Researcher: The target is a DUF2591 domain-containing protein from Pseudomonadota: MAYQLHIERDPSISLDEWRAAILGQASLKEDEHPVTSVNPVTGERISIPGRPGDVAVLVDGEWIKAFSWNQGRASFNAPRNLSAVDPTMAAAMQLAVALSAVIRGDEGEVYPLAG

The starting binder is a nanobody: QVQLVETGGGLVQPGGSLRLSCTASGFTFDDYYMRWVRQAPGKGLEWLSGIFGGSGRATYADSVKGRFTISRDNAKNTLYLQMNSLQPDDTAVYFCAAIEVGGSFPYSGPGAMKYWGQGTQVTVSS

Co-folded model of the target and the binder:
Amino acid sequence: MAYQLHIERDPSISLDEWRAAILGQASLKEDEHPVTSVNPVTGERISIPGRPGDVAVLVDGEWIKAFSWNQGRASFNAPRNLSAVDPTMAAAMQLAVALSAVIRGDEGEVYPLAG
Amino acid sequence: QVQLVETGGGLVQPGGSLRLSCTASGFTFDDYYMRWVRQAPGKGLEWLSGIFGGSGRATYADSVKGRFTISRDNAKNTLYLQMNSLQPDDTAVYFCAAIEVGGSFPYSGPGAMKYWGQGTQVTVSS
């Protein structure tokens, strides 16, 4: 499992609030399609079902599923570059601003919303 | 074969400084979030600091903010921790750790790699 970042707030982010924030961003869309993966140990193909609040980001003309929403927060894999030049990080920063939320890593650290 | 090797630990007096190094091999260093974690005698693991390869963005636990500085040299596959103003309660085994970043959609499953060094002892005592 890759290192994850979370868009979170107290009080928690409702699914309705999350969906409203997504609609405000042209580079984002809700995407509940399954993701197919291959177990690298067994070679088995696994379909990971979509869930309410799954979101894709437009990257170089291609929609890439990047965010999930669960139990009042959104999560995404940390990109190698945690700045606005990375499309997923830029989207996360804009969503956090729109939701009055913070971006927090798996270890509890908080990241700036600009830069 | 993956290795993370910490060096630079030792005995230092209160108020002193040490610089830890962690040399990595066996993986693409730039693709990993690198971090320092410590374990004081009889205590659990405490995250101290982490740094990303692309932006070089670093974060710190409140307990070490202003005293410790994390850095990395991607060309040398080396992570550093400069520790200043050391106090007796900084006494611990210090570990370098790596976790893969990027990839596809966040989910629980195979594909993420986590690695830990063997640790280096830091003792702060007069």

Where do they meet?

Modeller: CDR1 and CDR2 face target Tyr3 and the loops around Arg80 and Glu107, while CDR3 reaches the strands bearing target Ile48, Lys65 and Asn77. Numbering is sequential along each chain, not an antibody scheme. The structures and the effect of every change are computed, not measured.

Researcher: Binder Asp31 forms a salt bridge with target Arg80, and binder Ile99 touches target Tyr3. With D31N and I99Y, is predicted binding up, down or flat?

Modeller: Down, with no reliable placement. Losing the charge pair or crowding Tyr3 could be responsible.

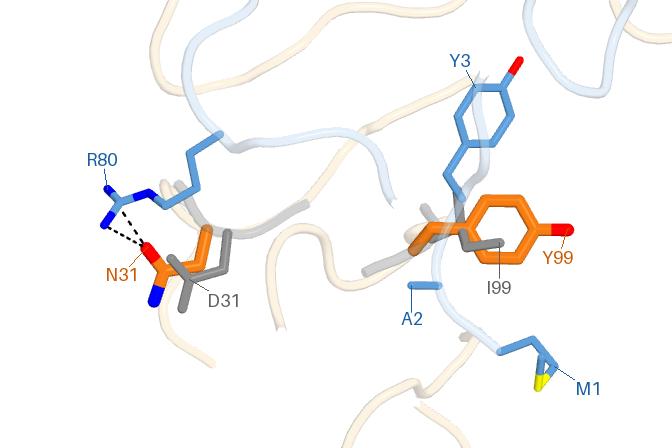
D31N and I99Y near target Tyr3 and Arg80, with old side chains gray, new ones orange and target residues blue. Only one of the repeated predictions is pictured each time, with dashes for its possible hydrogen bonds; the discussion ignores those that don't recur across predictions.

Researcher: Binder Tyr33 contacts target Tyr3 and Glu107; binder Phe52 lies against target Tyr3, Ala78, Leu82 and Tyr111. Are Y33H and F52P beneficial?

Modeller: No, the pair is predicted to be about neutral. The binder sits differently and neither new residue holds a contact, so the aromatics may still matter in the original arrangement. The start remains the running best.

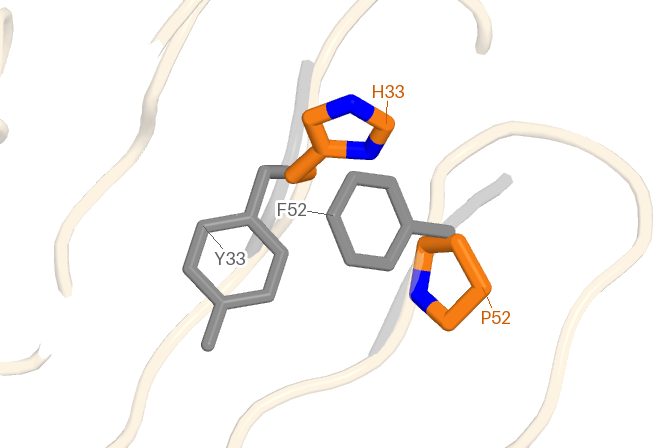
Y33H and F52P, with the old binder laid onto the new pose.

Researcher: Binder Arg57 hydrogen-bonds to target Leu82's backbone and touches Leu82, Tyr111 and Pro112, sharing binder Phe52's patch. Do F52Y and R57F improve the binder?

Modeller: It appears not; predicted binding worsens, and the pose is uncertain. The added hydroxyl may suit this greasy patch poorly.

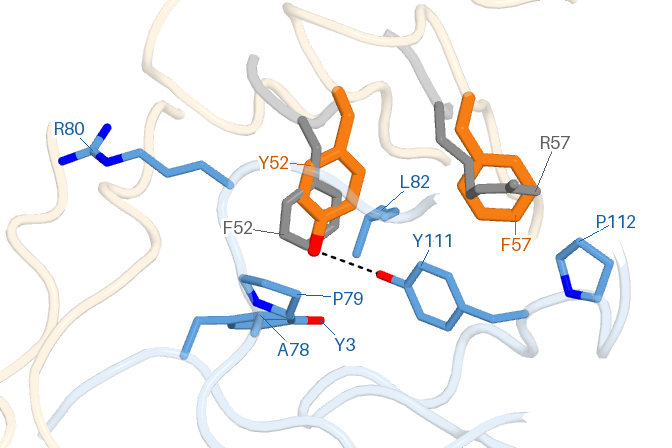
F52Y and R57F near target Ala78, Leu82 and Tyr111.

Researcher: Binder Gly54 shares a backbone hydrogen bond with target Arg80, and binder Pro110 touches target Asn39. Summarise the consequence of G54N with P110A.

Modeller: Reduced predicted binding. No dependable contacts explain it, though glycine and proline may both help shape their loops.

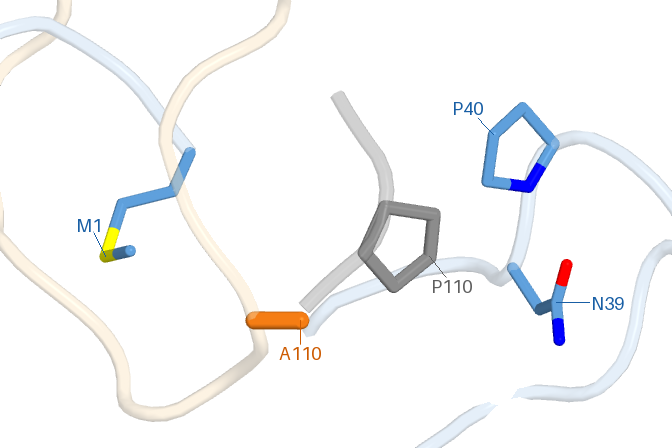
P110A laid onto the earlier pose, near target Asn39 and Pro40.

Researcher: F52I replaces the ring against target Ala78 and Leu82, and P106L a proline touching target Phe76 and Asn77. Is this mutant poorer than the running best?

Modeller: Yes, far poorer in the prediction, with no settled pose. Isoleucine may cover the patch less well, but neither change is isolated.

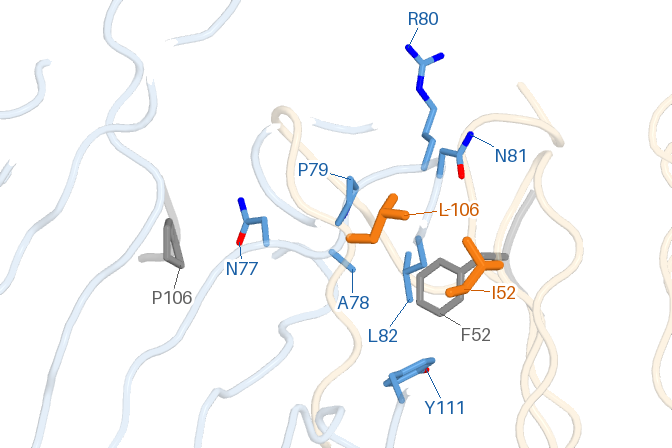
F52I and P106L laid onto the earlier pose, near target Asn77 and Leu82.

Researcher: Binder Gly53 grazes target Arg80, and binder Arg57 lies along target Leu82, Tyr111 and Pro112. Up, down or flat after G53P and R57Y?

Modeller: Predicted binding is far up, making this the running best. Pro53 rests against target Arg80, and Tyr57 keeps arginine's neighbours without its hydrogen bond. Proline may stiffen CDR2 while the ring suits a largely nonpolar surface; the credit cannot be divided.

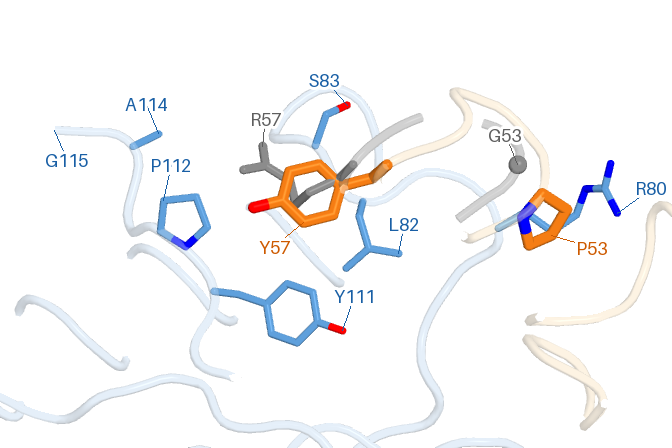
G53P and R57Y near target Arg80, Leu82, Tyr111 and Pro112.

Researcher: Binder Glu100 pairs backbones with target Tyr3, which binder Phe52 also touches. Can F52I with E100Y be regarded as beneficial?

Modeller: No, it is predicted to be detrimental. Tyr100 keeps the backbone bond and reaches target Pro40, but Ile52 retains only target Leu82, and binder Pro53 loses target Arg80. Thinner CDR2 contact is a likely cause.

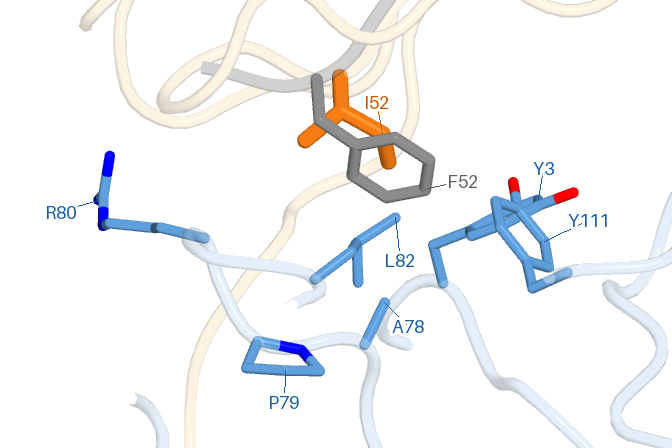
F52I near target Tyr3, Ala78, Leu82 and Tyr111.

Researcher: Binder Tyr57 covers target Leu82, Tyr111 and Pro112, and binder Pro106 touches target Phe76. Is the binder improved by Y57S and P106R?

Modeller: It appears so in the prediction, and both carry forward. Ser57 only brushes target Leu82. Arg106 forms a salt bridge with target Asp54, hydrogen-bonds to Pro49's backbone and lies against Ile48 and Arg51. These gains probably outweigh Arg51's like charge and the lost ring.

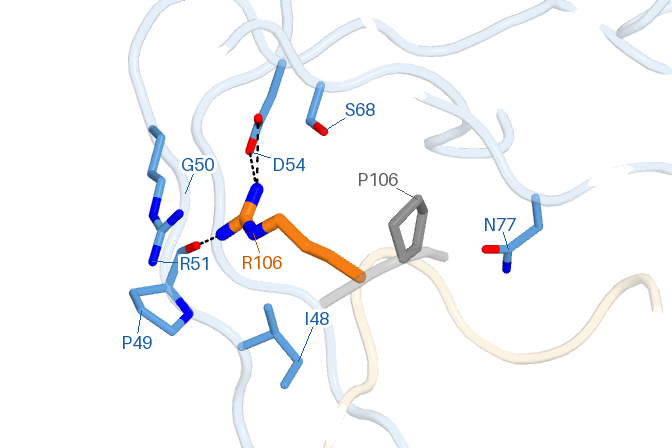
P106R near target Ile48, Pro49, Arg51 and Asp54.

Researcher: R106E reverses that charge beside target Asp54, and E100W alters the backbone partner of target Tyr3. What is the consequence?

Modeller: Greatly reduced predicted binding. Trp100 keeps the backbone bond and touches target Ala2 and Pro40. Glu106 contacts target Met1, Ser37 and Ile48 but loses Asp54 and Pro49, suggesting this spot prefers a positive side chain.

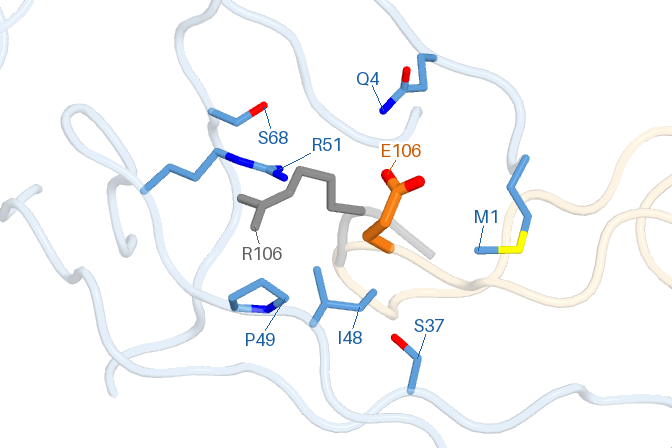
R106E near target Met1, Ser37 and Ile48.

Researcher: Binder Phe105 lies against target Asp54 and Lys65 through Ser68; binder Gly54 bonds to target Arg80's backbone. Is the G54A, F105L mutant poorer than the running best?

Modeller: Yes, it is predicted to be far poorer. Ala54 keeps its bond and adds contact with target Asn81, but Leu105 only skims target Lys65 and Asn77, and binder Arg106 loses target Ile48 and Pro49. The flat ring probably anchors this part of CDR3.

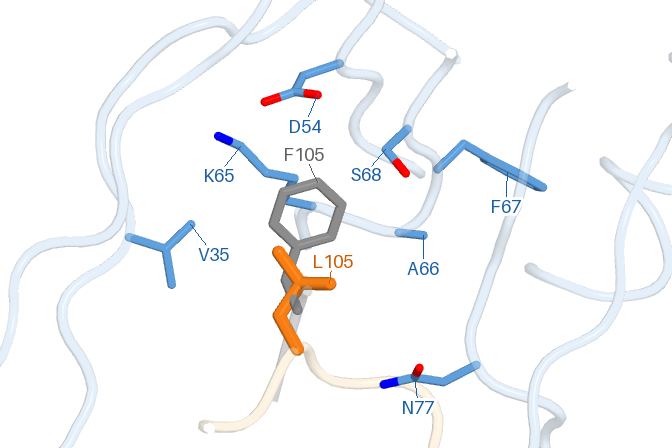
F105L near target Asp54, Lys65 and Ser68.

Researcher: F105I replaces that same ring, and Y33H the one against target Tyr3 and Glu107. Up, down or flat?

Modeller: Far down in the prediction, with no trustworthy placement. That fits a need for Phe105, although histidine may contribute.

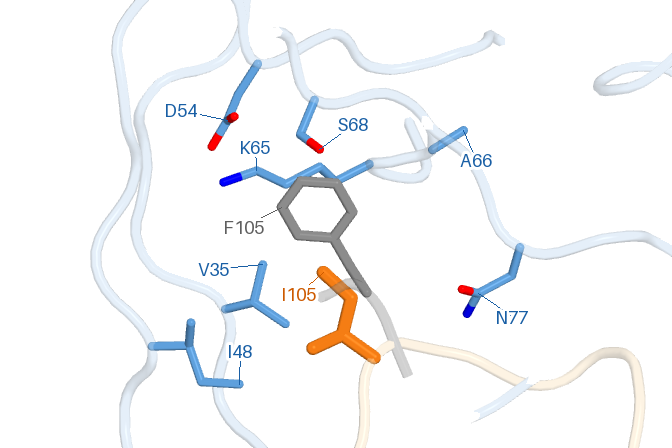
F105I near target Asp54, Lys65 and Ser68.

Researcher: Binder Tyr107 hydrogen-bonds to target Asn39 and touches Pro40 and Ile46; binder Met113 has no consistent partner. Are Y107L and M113F beneficial?

Modeller: No, they are detrimental as modelled. Leu107 meets target Ile46 and Ile48, while Phe113 finds no lasting contact. Giving up Asn39 and Pro40 may be the cost.

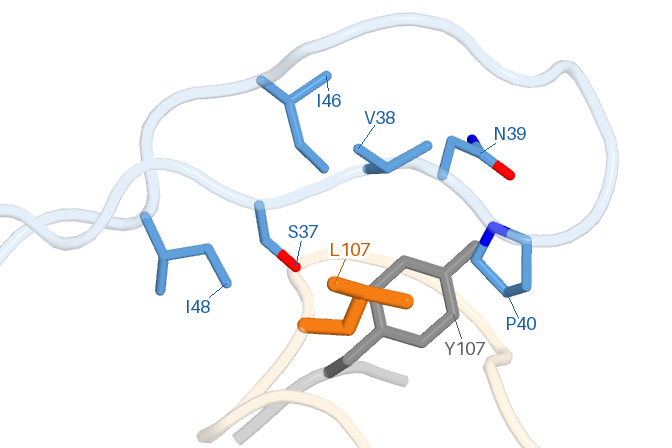
Y107L near target Asn39, Pro40, Ile46 and Ile48.

Researcher: Binder Arg35 forms a salt bridge with target Glu107, and binder Thr59 touches target Glu109 and Tyr111. Do R35G and T59V improve things?

Modeller: It appears not; predicted binding worsens sharply and the pose is unresolved. Removing a positive charge and a hydroxyl probably suits this acidic loop poorly.

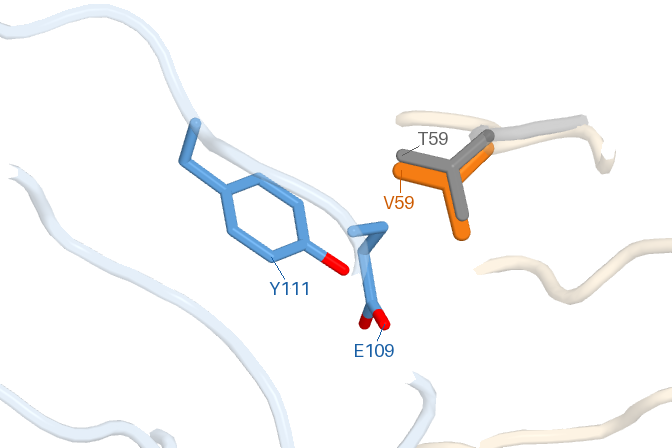
T59V laid onto the earlier pose, near target Glu109 and Tyr111.

Researcher: Binder Gly102's backbone bonds to target Asn77 and Ala78, and binder Tyr107 bonds to target Asn39. Summarise G102Y with Y107R.

Modeller: Greatly reduced predicted binding, without a clear placement. A bulky ring replacing glycine may obstruct the close approach of the backbones, though arginine could also hurt.

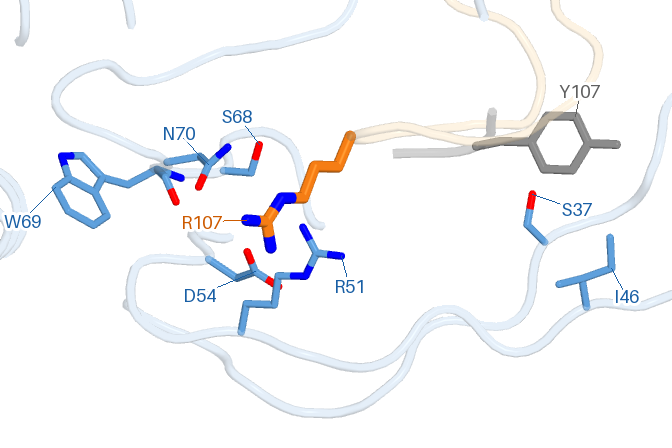
Y107R laid onto the earlier pose, near target Ile46, Arg51 and Asp54.

Researcher: Binder Ser55's backbone bonds to target Asn81, and binder Ser57 hardly reaches target Leu82. Is the S55N, S57Y mutant poorer than the running best?

Modeller: No, it is predicted to bind better, and both changes stay. Asn55 keeps that bond, nestles against both target residues and hydrogen-bonds to Leu82's backbone. Tyr57 regains target Leu82, Tyr111 and Pro112, though binder Phe52 loses target Tyr3. Fuller coverage around Leu82 plausibly explains the gain.

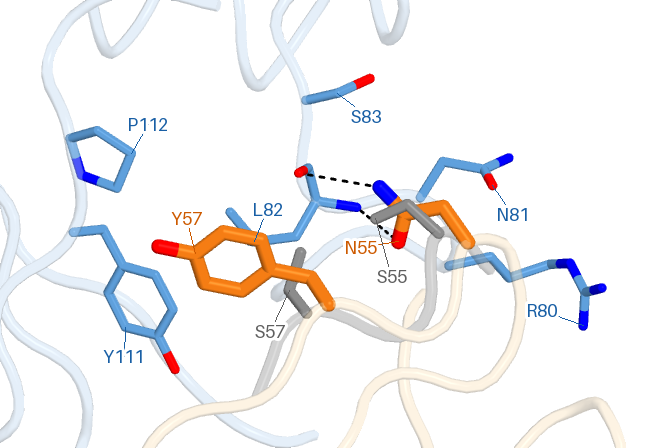
S55N and S57Y near target Asn81, Leu82, Tyr111 and Pro112.

Researcher: Binder Asn55 now touches target Asn81 and Leu82, and binder Tyr107 target Asn39 and Pro40. Up, down or flat after N55D and Y107R?

Modeller: Down, as predicted. Asp55 keeps the hydrogen bonds but no longer rests against Leu82. Arg107 pairs with target Asp54 and takes over binder Arg106's bond to target Pro49, while binder Phe105 loses target Asp54 and Phe67. A second arginine may crowd this spot, close to the positive target Arg51 and Lys65.

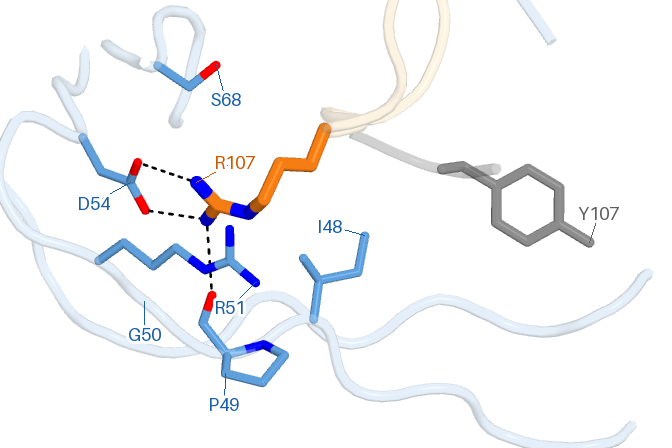
Y107R near target Pro49, Arg51 and Asp54, with the old binder laid onto the new pose.

Researcher: Binder Tyr33 and Ile99 both touch target Tyr3, and Ile99 also meets target Ala2. Are Y33F and I99P beneficial?

Modeller: No, they are predicted to be strongly detrimental, leaving the pose in doubt. Proline may distort the neighbouring backbone pairing with Tyr3, but the lost hydroxyl could matter too.

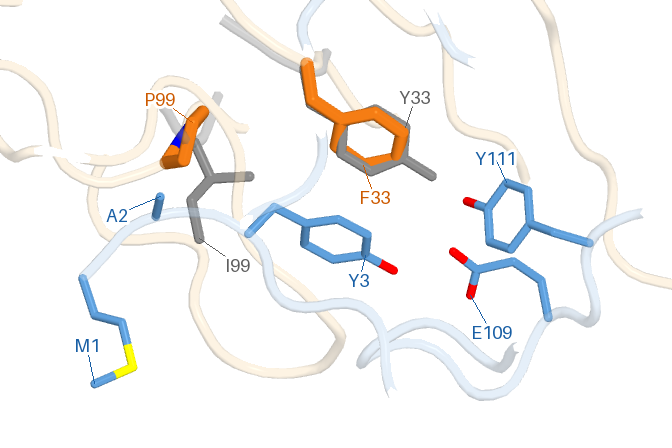
Y33F and I99P laid onto the earlier pose, near target Ala2 and Tyr3.

Researcher: Which design is best overall?

Modeller: The one carrying G53P, S55N, R57Y and P106R. Its interface is confidently modelled, and its predicted binding is far better than the start's: QVQLVETGGGLVQPGGSLRLSCTASGFTFDDYYMRWVRQAPGKGLEWLSGIFPGNGYATYADSVKGRFTISRDNAKNTLYLQMNSLQPDDTAVYFCAAIEVGGSFRYSGPGAMKYWGQGTQVTVSS

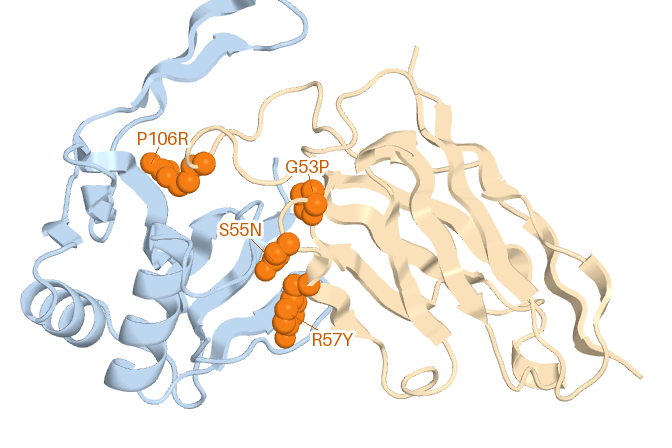
The final complex, with the target pale blue, the binder pale orange and side chains that differ from the start as orange spheres.

Researcher: What does this target want from a binder?

Modeller: The changes come in pairs, so individual preferences are inferences. In CDR2, the predictions favor aromatic Phe52 and Tyr57 over target Leu82 and Tyr111, with Pro53, Gly54 and Asn55 following the target's Arg80 loop. In CDR3, they favor Gly102 for backbone pairing, Phe105's ring against the target's Lys65 strand, positive Arg106 toward target Asp54, and Tyr107 beside target Asn39 and Pro40.

They also favor keeping binder Tyr33 and Ile99 on target Tyr3, and binder Asp31 and Arg35 opposite target Arg80 and Glu107 respectively. On the binder, they argue against branched aliphatic residues at 52 or 105, proline at 99, bulk at 102, an acid at 106, and leucine or a second arginine at 107.